# Designing a minibinder against a bacterial enoyl-CoA hydratase/isomerase

Our target is a bacterial protein of the enoyl-CoA hydratase/isomerase family.

Target sequence: MVAAVEGFAVGIGTTMLLHCDLAFAGRGTRFRLPFVPLGLSPEGGSSYLLPQIAGLKRATELLMLGEMFGAEEAAEAGLINRVVEAETALDVALERAVRIADSPAESVTLTKMLLRRPHLDALLETIDVESDHFARRRRSDEAQEAFAAFMKKR

Starting minibinder: RRTRTPLGEEPTGLRVIFLDENNRLTIFTLYMVFTKDDDGYYDIIYIFRDEDGRVYSLAEILALALR

The predicted pose of the binder on its target:
Amino acid sequence: MVAAVEGFAVGIGTTMLLHCDLAFAGRGTRFRLPFVPLGLSPEGGSSYLLPQIAGLKRATELLMLGEMFGAEEAAEAGLINRVVEAETALDVALERAVRIADSPAESVTLTKMLLRRPHLDALLETIDVESDHFARRRRSDEAQEAFAAFMKKR
Amino acid sequence: RRTRTPLGEEPTGLRVIFLDENNRLTIFTLYMVFTKDDDGYYDIIYIFRDEDGRVYSLAEILALALR
Repeated sequence: MVAAVEGFAVGIGTTMLLHCDLAFAGRGTRFRLPFVPLGLSPEGGSSYLLPQIAGLKRATELLMLGEMFGAEEAAEAGLINRVVEAETALDVALERAVRIADSPAESVTLTKMLLRRPHLDALLETIDVESDHFARRRRSDEAQEAFAAFMKKR
Repeated sequence: RRTRTPLGEEPTGLRVIFLDENNRLTIFTLYMVFTKDDDGYYDIIYIFRDEDGRVYSLAEILALALR
């Protein structure tokens, strides 16, 4: 699965990248993991995967502070393979997907399994733990006030 | 008996490309769906749509990502 991002990626729109094999973002794309600022908690396995790829300090910055960051910062954190020209991310992602389709299928499948197998059980457990906490945080006074304020600005 | 009242749906900037067993490429676009449950709590849920507009759950797309 290959991801392409243009414009703005928020919450699961950012954490979904952690589950893609490759990811590309157009220059000027903005990212945010605003769970804590909204009174919520992480989801999408991000509390496991993000420290693994970016290190604990960067993961803490991205998740706990929840501030907006750019495509270059996303590449440095390992969320995307690289920044591409604006409005070309889909074309680049499609080209990479075709290269994979033209590769030996059994070798591609085996390589993907080997890359993921050491962490699969811990990832699935983390998603379950995250989902339980997120469900409770969503109903909190803090989170409901944040949702109501967001809905008013729309 | 639980239902969700949809309040709005917005596309995100995320698209994902999946290659199936027949080497066919499908493009999914992620959408945010703003909802309110029967207890009055707001929620945001995520769906994917393919290029024909067919809807997929986040769980369905994550299952494809693991293949």

Every structure and every effect we discuss comes from computer prediction, not measurement.

## Design 1: D43->G

We begin with D43->G, in the binder's fourth strand, where the aspartate forms a salt bridge with target R138. With this mutation, predicted binding holds steady, and we keep the starting design.

Glycine only grazes the target, and binder D37 and D39 also lose their bridges to target R139. These charge pairs seem to contribute little.

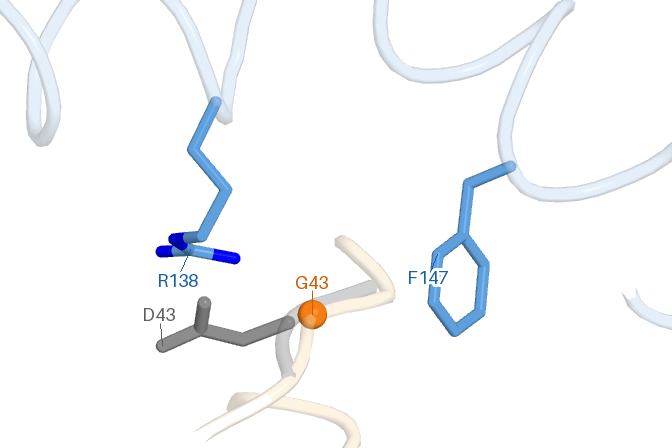
D43->G beside target R138 and F147, with the old side chain gray, the new one orange and target residues blue. Here and below, any dashes link polar atoms that lie close in one sampled model; some don't hold up in repeat predictions, and the text doesn't count them.

## Design 2: G13->V and Y46->F

Binder G13 makes backbone hydrogen bonds with target E6 and F8, while binder Y46 rests on target I12. Once G13->V and Y46->F are made, the modelled interaction is severely undermined.

Phenylalanine keeps its contact, but valine presses against target V5 through F8 without those hydrogen bonds. The loop may need glycine's flexibility, though we cannot separate the two mutations.

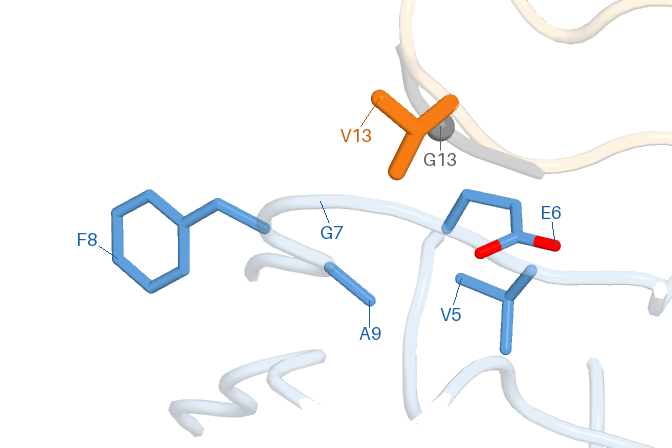
G13->V beside target V5 through A9.

## Design 3: R67->K

R67->K changes the binder's last residue, which only brushes target K112. Our calculations indicate that it is neutral toward complex formation. Lysine sits just as loosely, so this end probably matters little.

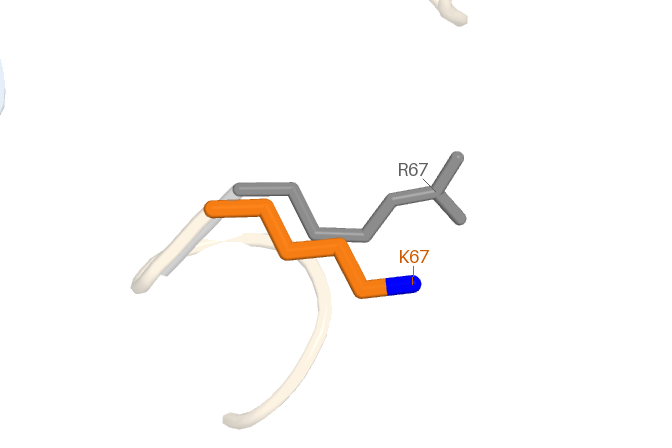
R67->K, with no target residue near enough to draw.

## Design 4: I17->W

Binder I17, in the second strand, pairs its backbone with target V2 and nestles against target L90, A93 and L94. The I17->W variant is predicted to leave this binder less able to bind.

Tryptophan keeps those contacts and adds a hydrogen bond to the backbone of target L90, but binder I27 loses target L94. The large ring may crowd its neighbor.

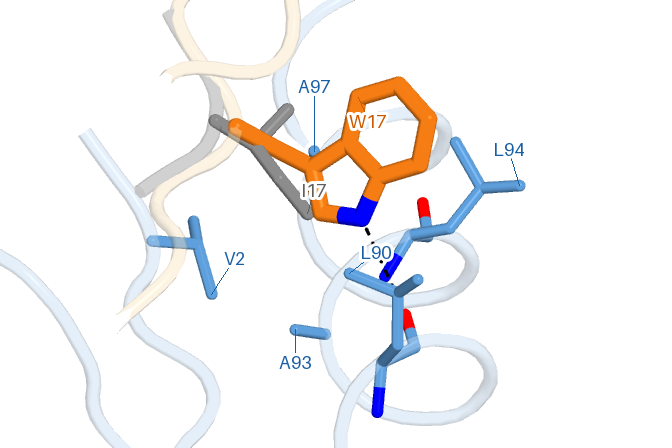
I17->W among target V2, L90, A93, L94 and A97.

## Design 5: E10->D and L62->N

Binder E10 forms a salt bridge with target R154, and L62, on the binder's helix, leans on target H19. Per the model, combining E10->D with L62->N probably impairs recognition of the target.

Both contacts disappear, and binder F18 and F34 lose target M1 and R154, respectively. Shorter reach or lost hydrophobic packing could be responsible.

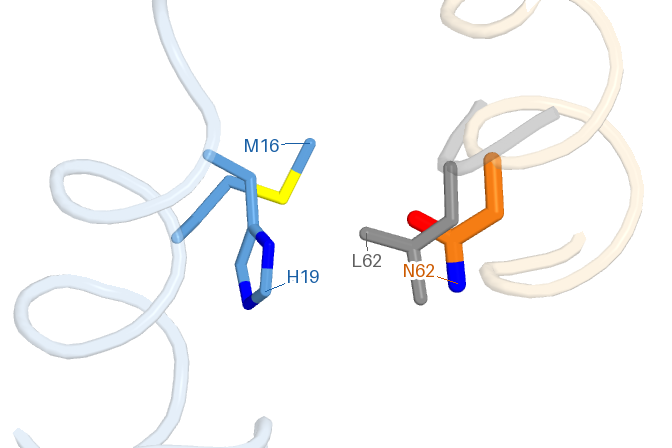
L62->N near target M16 and H19.

## Design 6: Y41->R

Binder Y41 lies against target R139 and Q144. With Y41->R, computed binding stays about level.

Arginine keeps target Q144 and hydrogen-bonds to the backbone of target R139, while binder D37 and D39 lose their bridges to that residue. Again, those bridges look dispensable.

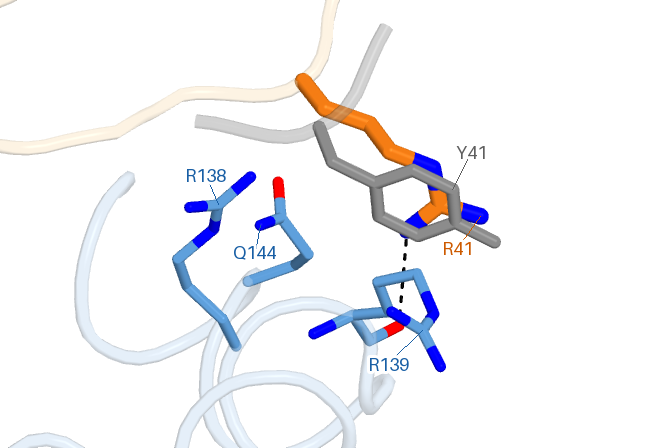
Y41->R beside target R138, R139 and Q144.

## Design 7: A65->K and R67->K

Binder A65 touches target M1 and H19, and its backbone hydrogen-bonds to target K112 and R116; binder R67 is peripheral. Once A65->K and R67->K are made, the predicted interaction is undermined.

Binder K65 gains a hydrogen bond to the backbone of target H19, but loses the one to R116 and brings positive charge near that arginine. Since R67->K alone is neutral, we suspect position 65, perhaps through repulsion.

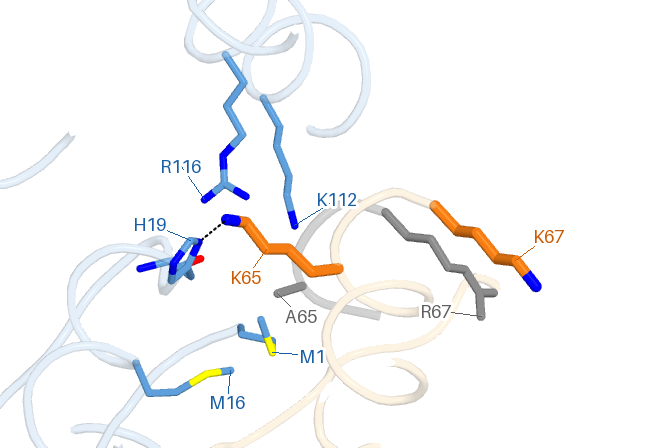
A65->K and R67->K with target M1, H19, K112 and R116.

## Design 8: L14->F and L62->M

Binder L14 sits on target G13 and M16, and binder L62 on target H19. The variant with L14->F and L62->M is expected to be less able to bind.

Notice that contacts actually grow: phenylalanine adds target A3, V5 and L17, and methionine adds target M16. But binder L30 loses target I12, so one or both mutations may disturb the surrounding fit.

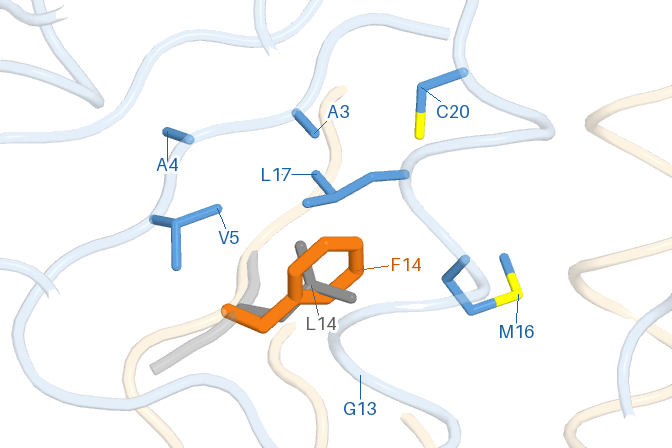
L14->F among target A3, V5, G13, M16 and L17.

## Design 9: Y41->Q and Y42->V

Binder Y41 touches target R139 and Q144. Its neighbor Y42 covers target Q144 and F147, with backbone hydrogen bonds to R138 and Q144. Per the model, Y41->Q with Y42->V probably leaves recognition intact.

Yet both new residues scarcely reach the target, and binder F34 loses target F150 and M151. The contacts do not explain this tolerance.

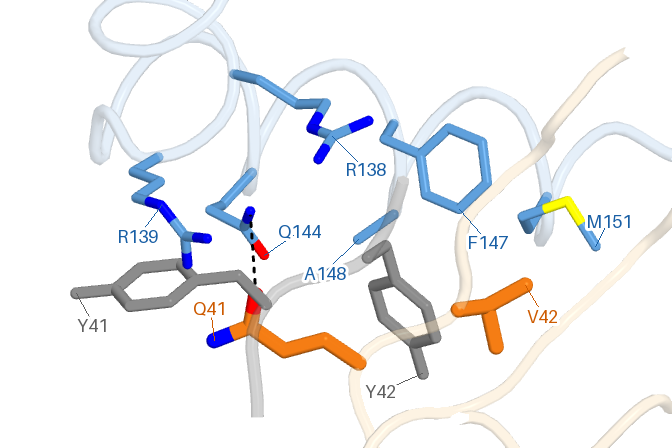
Y41->Q and Y42->V near target R138, R139, Q144 and F147.

## Design 10: I17->D

We return to binder I17, lying against target L90, A93 and L94, and try I17->D. Our calculations indicate that it strongly disfavors complex formation.

The binder can no longer be placed reliably, so we have no contacts to inspect. Burying a charge against this hydrophobic patch is probably too costly.

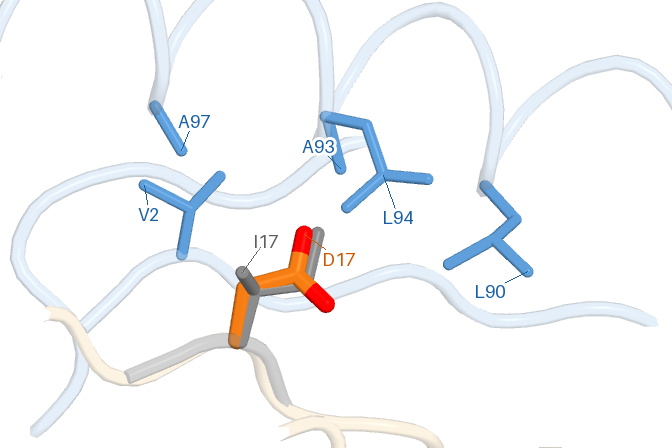
I17->D with target V2, L90, A93, L94 and A97.

## Design 11: L19->Q

Further along that strand, binder L19 meets target A101. The L19->Q variant is predicted to be just as able to bind.

Glutamine keeps the contact, suggesting that this position is exposed enough to accept a polar group. The starting sequence remains the best design so far.

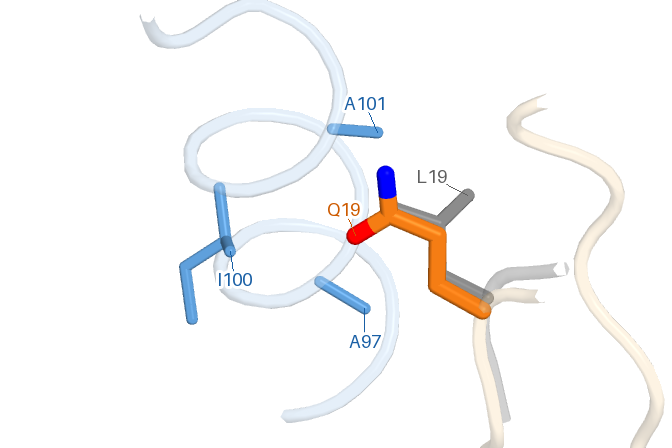
L19->Q beside target A97, I100 and A101.

## Design 12: F18->N

Binder F18 rests against target M1. With F18->N, predicted binding improves, and this becomes the best design so far.

Asparagine still touches target M1, and binder N23 now settles against target A101, hydrogen-bonding to its backbone. But those same contacts appear in designs 8 and 9 without benefit, so they do not fully explain the gain. We carry F18->N forward.

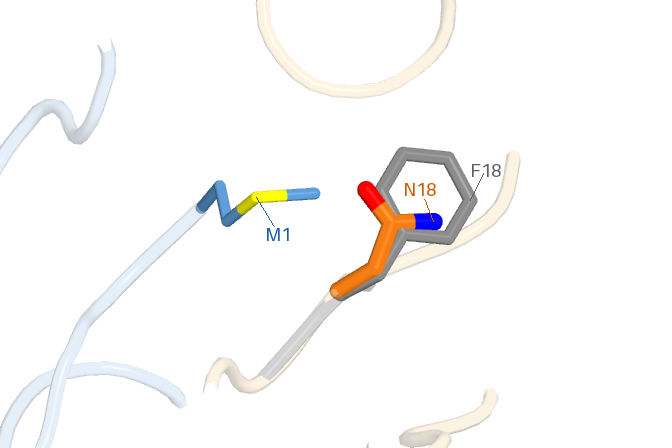
F18->N beside target M1.

## Design 13: F34->E

Binder F34 lies across target F150, M151 and R154. Once F34->E is made, the modelled interaction is preserved as in the best design so far.

Glutamate keeps target M151 and forms a salt bridge with target R154, which may offset the lost aromatic packing.

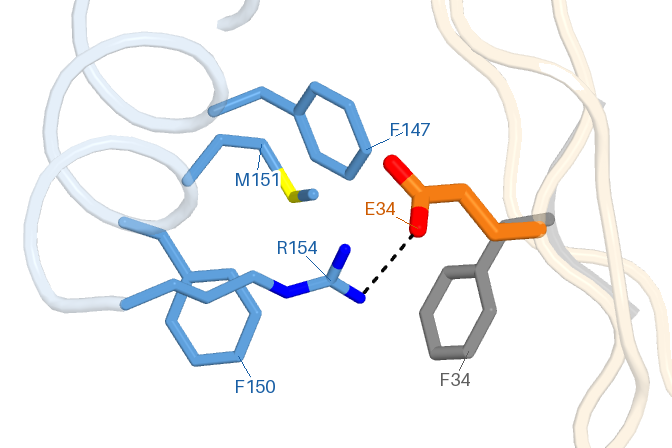
F34->E among target F147, F150, M151 and R154.

## Design 14: Y42->N

Binder Y42 sets its ring against target F147 and bonds through its backbone to target R138 and Q144. Our calculations indicate that Y42->N is neutral toward complex formation.

Asparagine retains these contacts and adds a hydrogen bond to target Q144. As in design 9, the ring appears unnecessary.

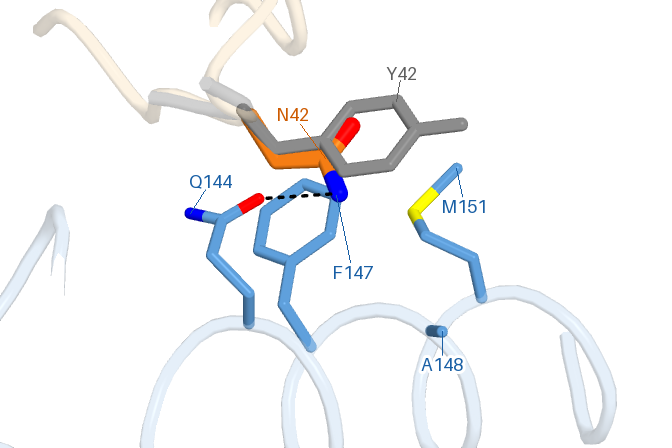
Y42->N near target Q144, F147, A148 and M151.

## Design 15: L58->D

On the binder's helix, L58 contacts target I12. Per the model, L58->D probably leaves recognition intact.

Aspartate makes only glancing contact, while binder I61 picks up target M16, perhaps compensating. Compare position 17: the cost of a charge evidently depends on where we put it.

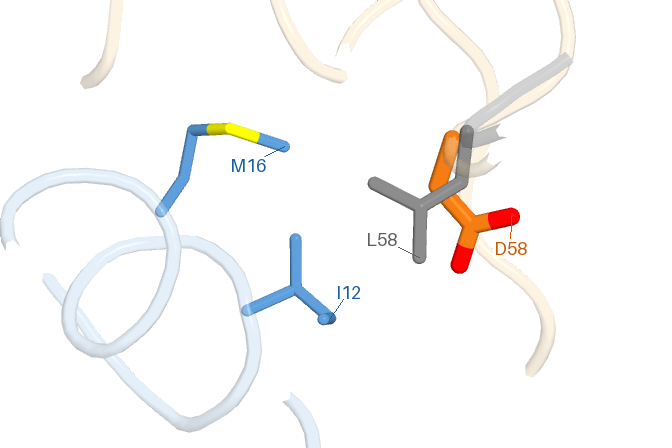
L58->D near target I12 and M16.

## Design 16: E10->I

Now we revisit binder E10, the salt-bridge partner of target R154. The E10->I variant is expected to bind about as well as the best design so far.

Isoleucine makes no lasting target contact, so the bridge seems expendable. That points toward L62->N as the likelier problem in design 5.

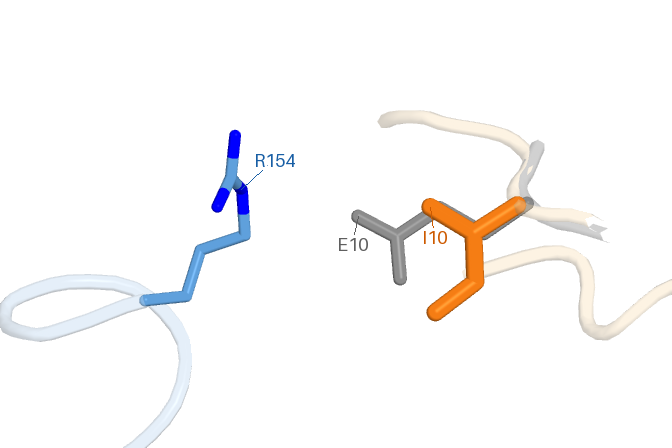
E10->I near target R154.

## Design 17: L19->I and D43->M

In the best design so far, binder L19 touches target I100 and A101, and binder D43 pairs with target R138. With L19->I and D43->M, predicted binding improves, and we keep both.

Isoleucine additionally reaches target A97, as does binder L25, while methionine lies against target R138 without a salt bridge. Broader hydrophobic packing is a plausible reason, but neither mutation is tested alone.

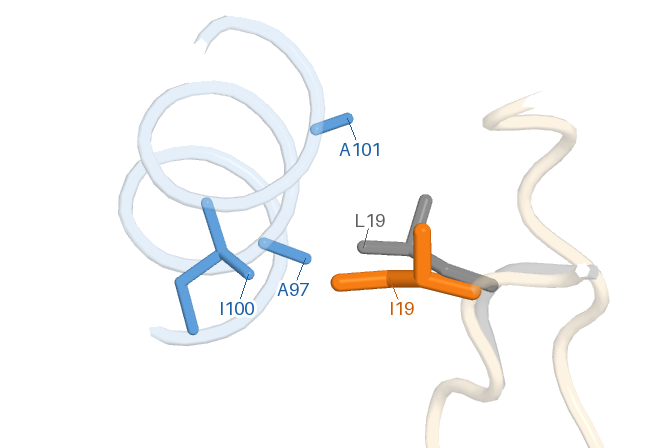
L19->I beside target A97, I100 and A101.

## What this target wants

The best design overall carries F18->N, L19->I and D43->M. Its predicted binding is far better than the starting design's, and its interface is modelled with confidence.

Final sequence: RRTRTPLGEEPTGLRVINIDENNRLTIFTLYMVFTKDDDGYYMIIYIFRDEDGRVYSLAEILALALR

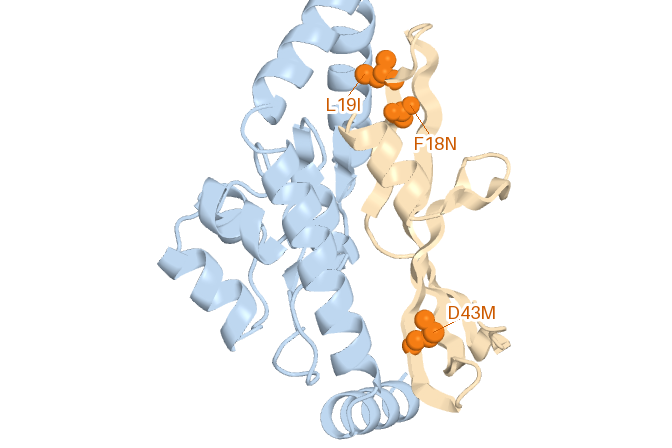
The final complex, with the target pale blue, the binder pale orange and the mutated side chains as orange spheres.

So what do the predictions favor? First, backbone pairing: binder G13, R15 and I17 hydrogen-bond to target E6, A4 and V2. Isoleucine at 17 suits the hydrophobic patch around target L90, A93 and L94, and is our clearest side-chain preference.

Paired mutations suggest, less firmly, keeping glycine at binder position 13, leucines at 14 and 62, and alanine at 65. The predictions also favor asparagine at 18, and isoleucine at 19 together with methionine at 43. The salt bridges and aromatic rings tested against target R138 through R154 appear replaceable, as does binder L58.

They argue against aspartate or tryptophan at binder position 17, and probably against extra bulk at 13 or 14, a small polar residue at 62, and positive charge near target R116. Above all, they favor a paired backbone supported by hydrophobic side chains that fit without crowding.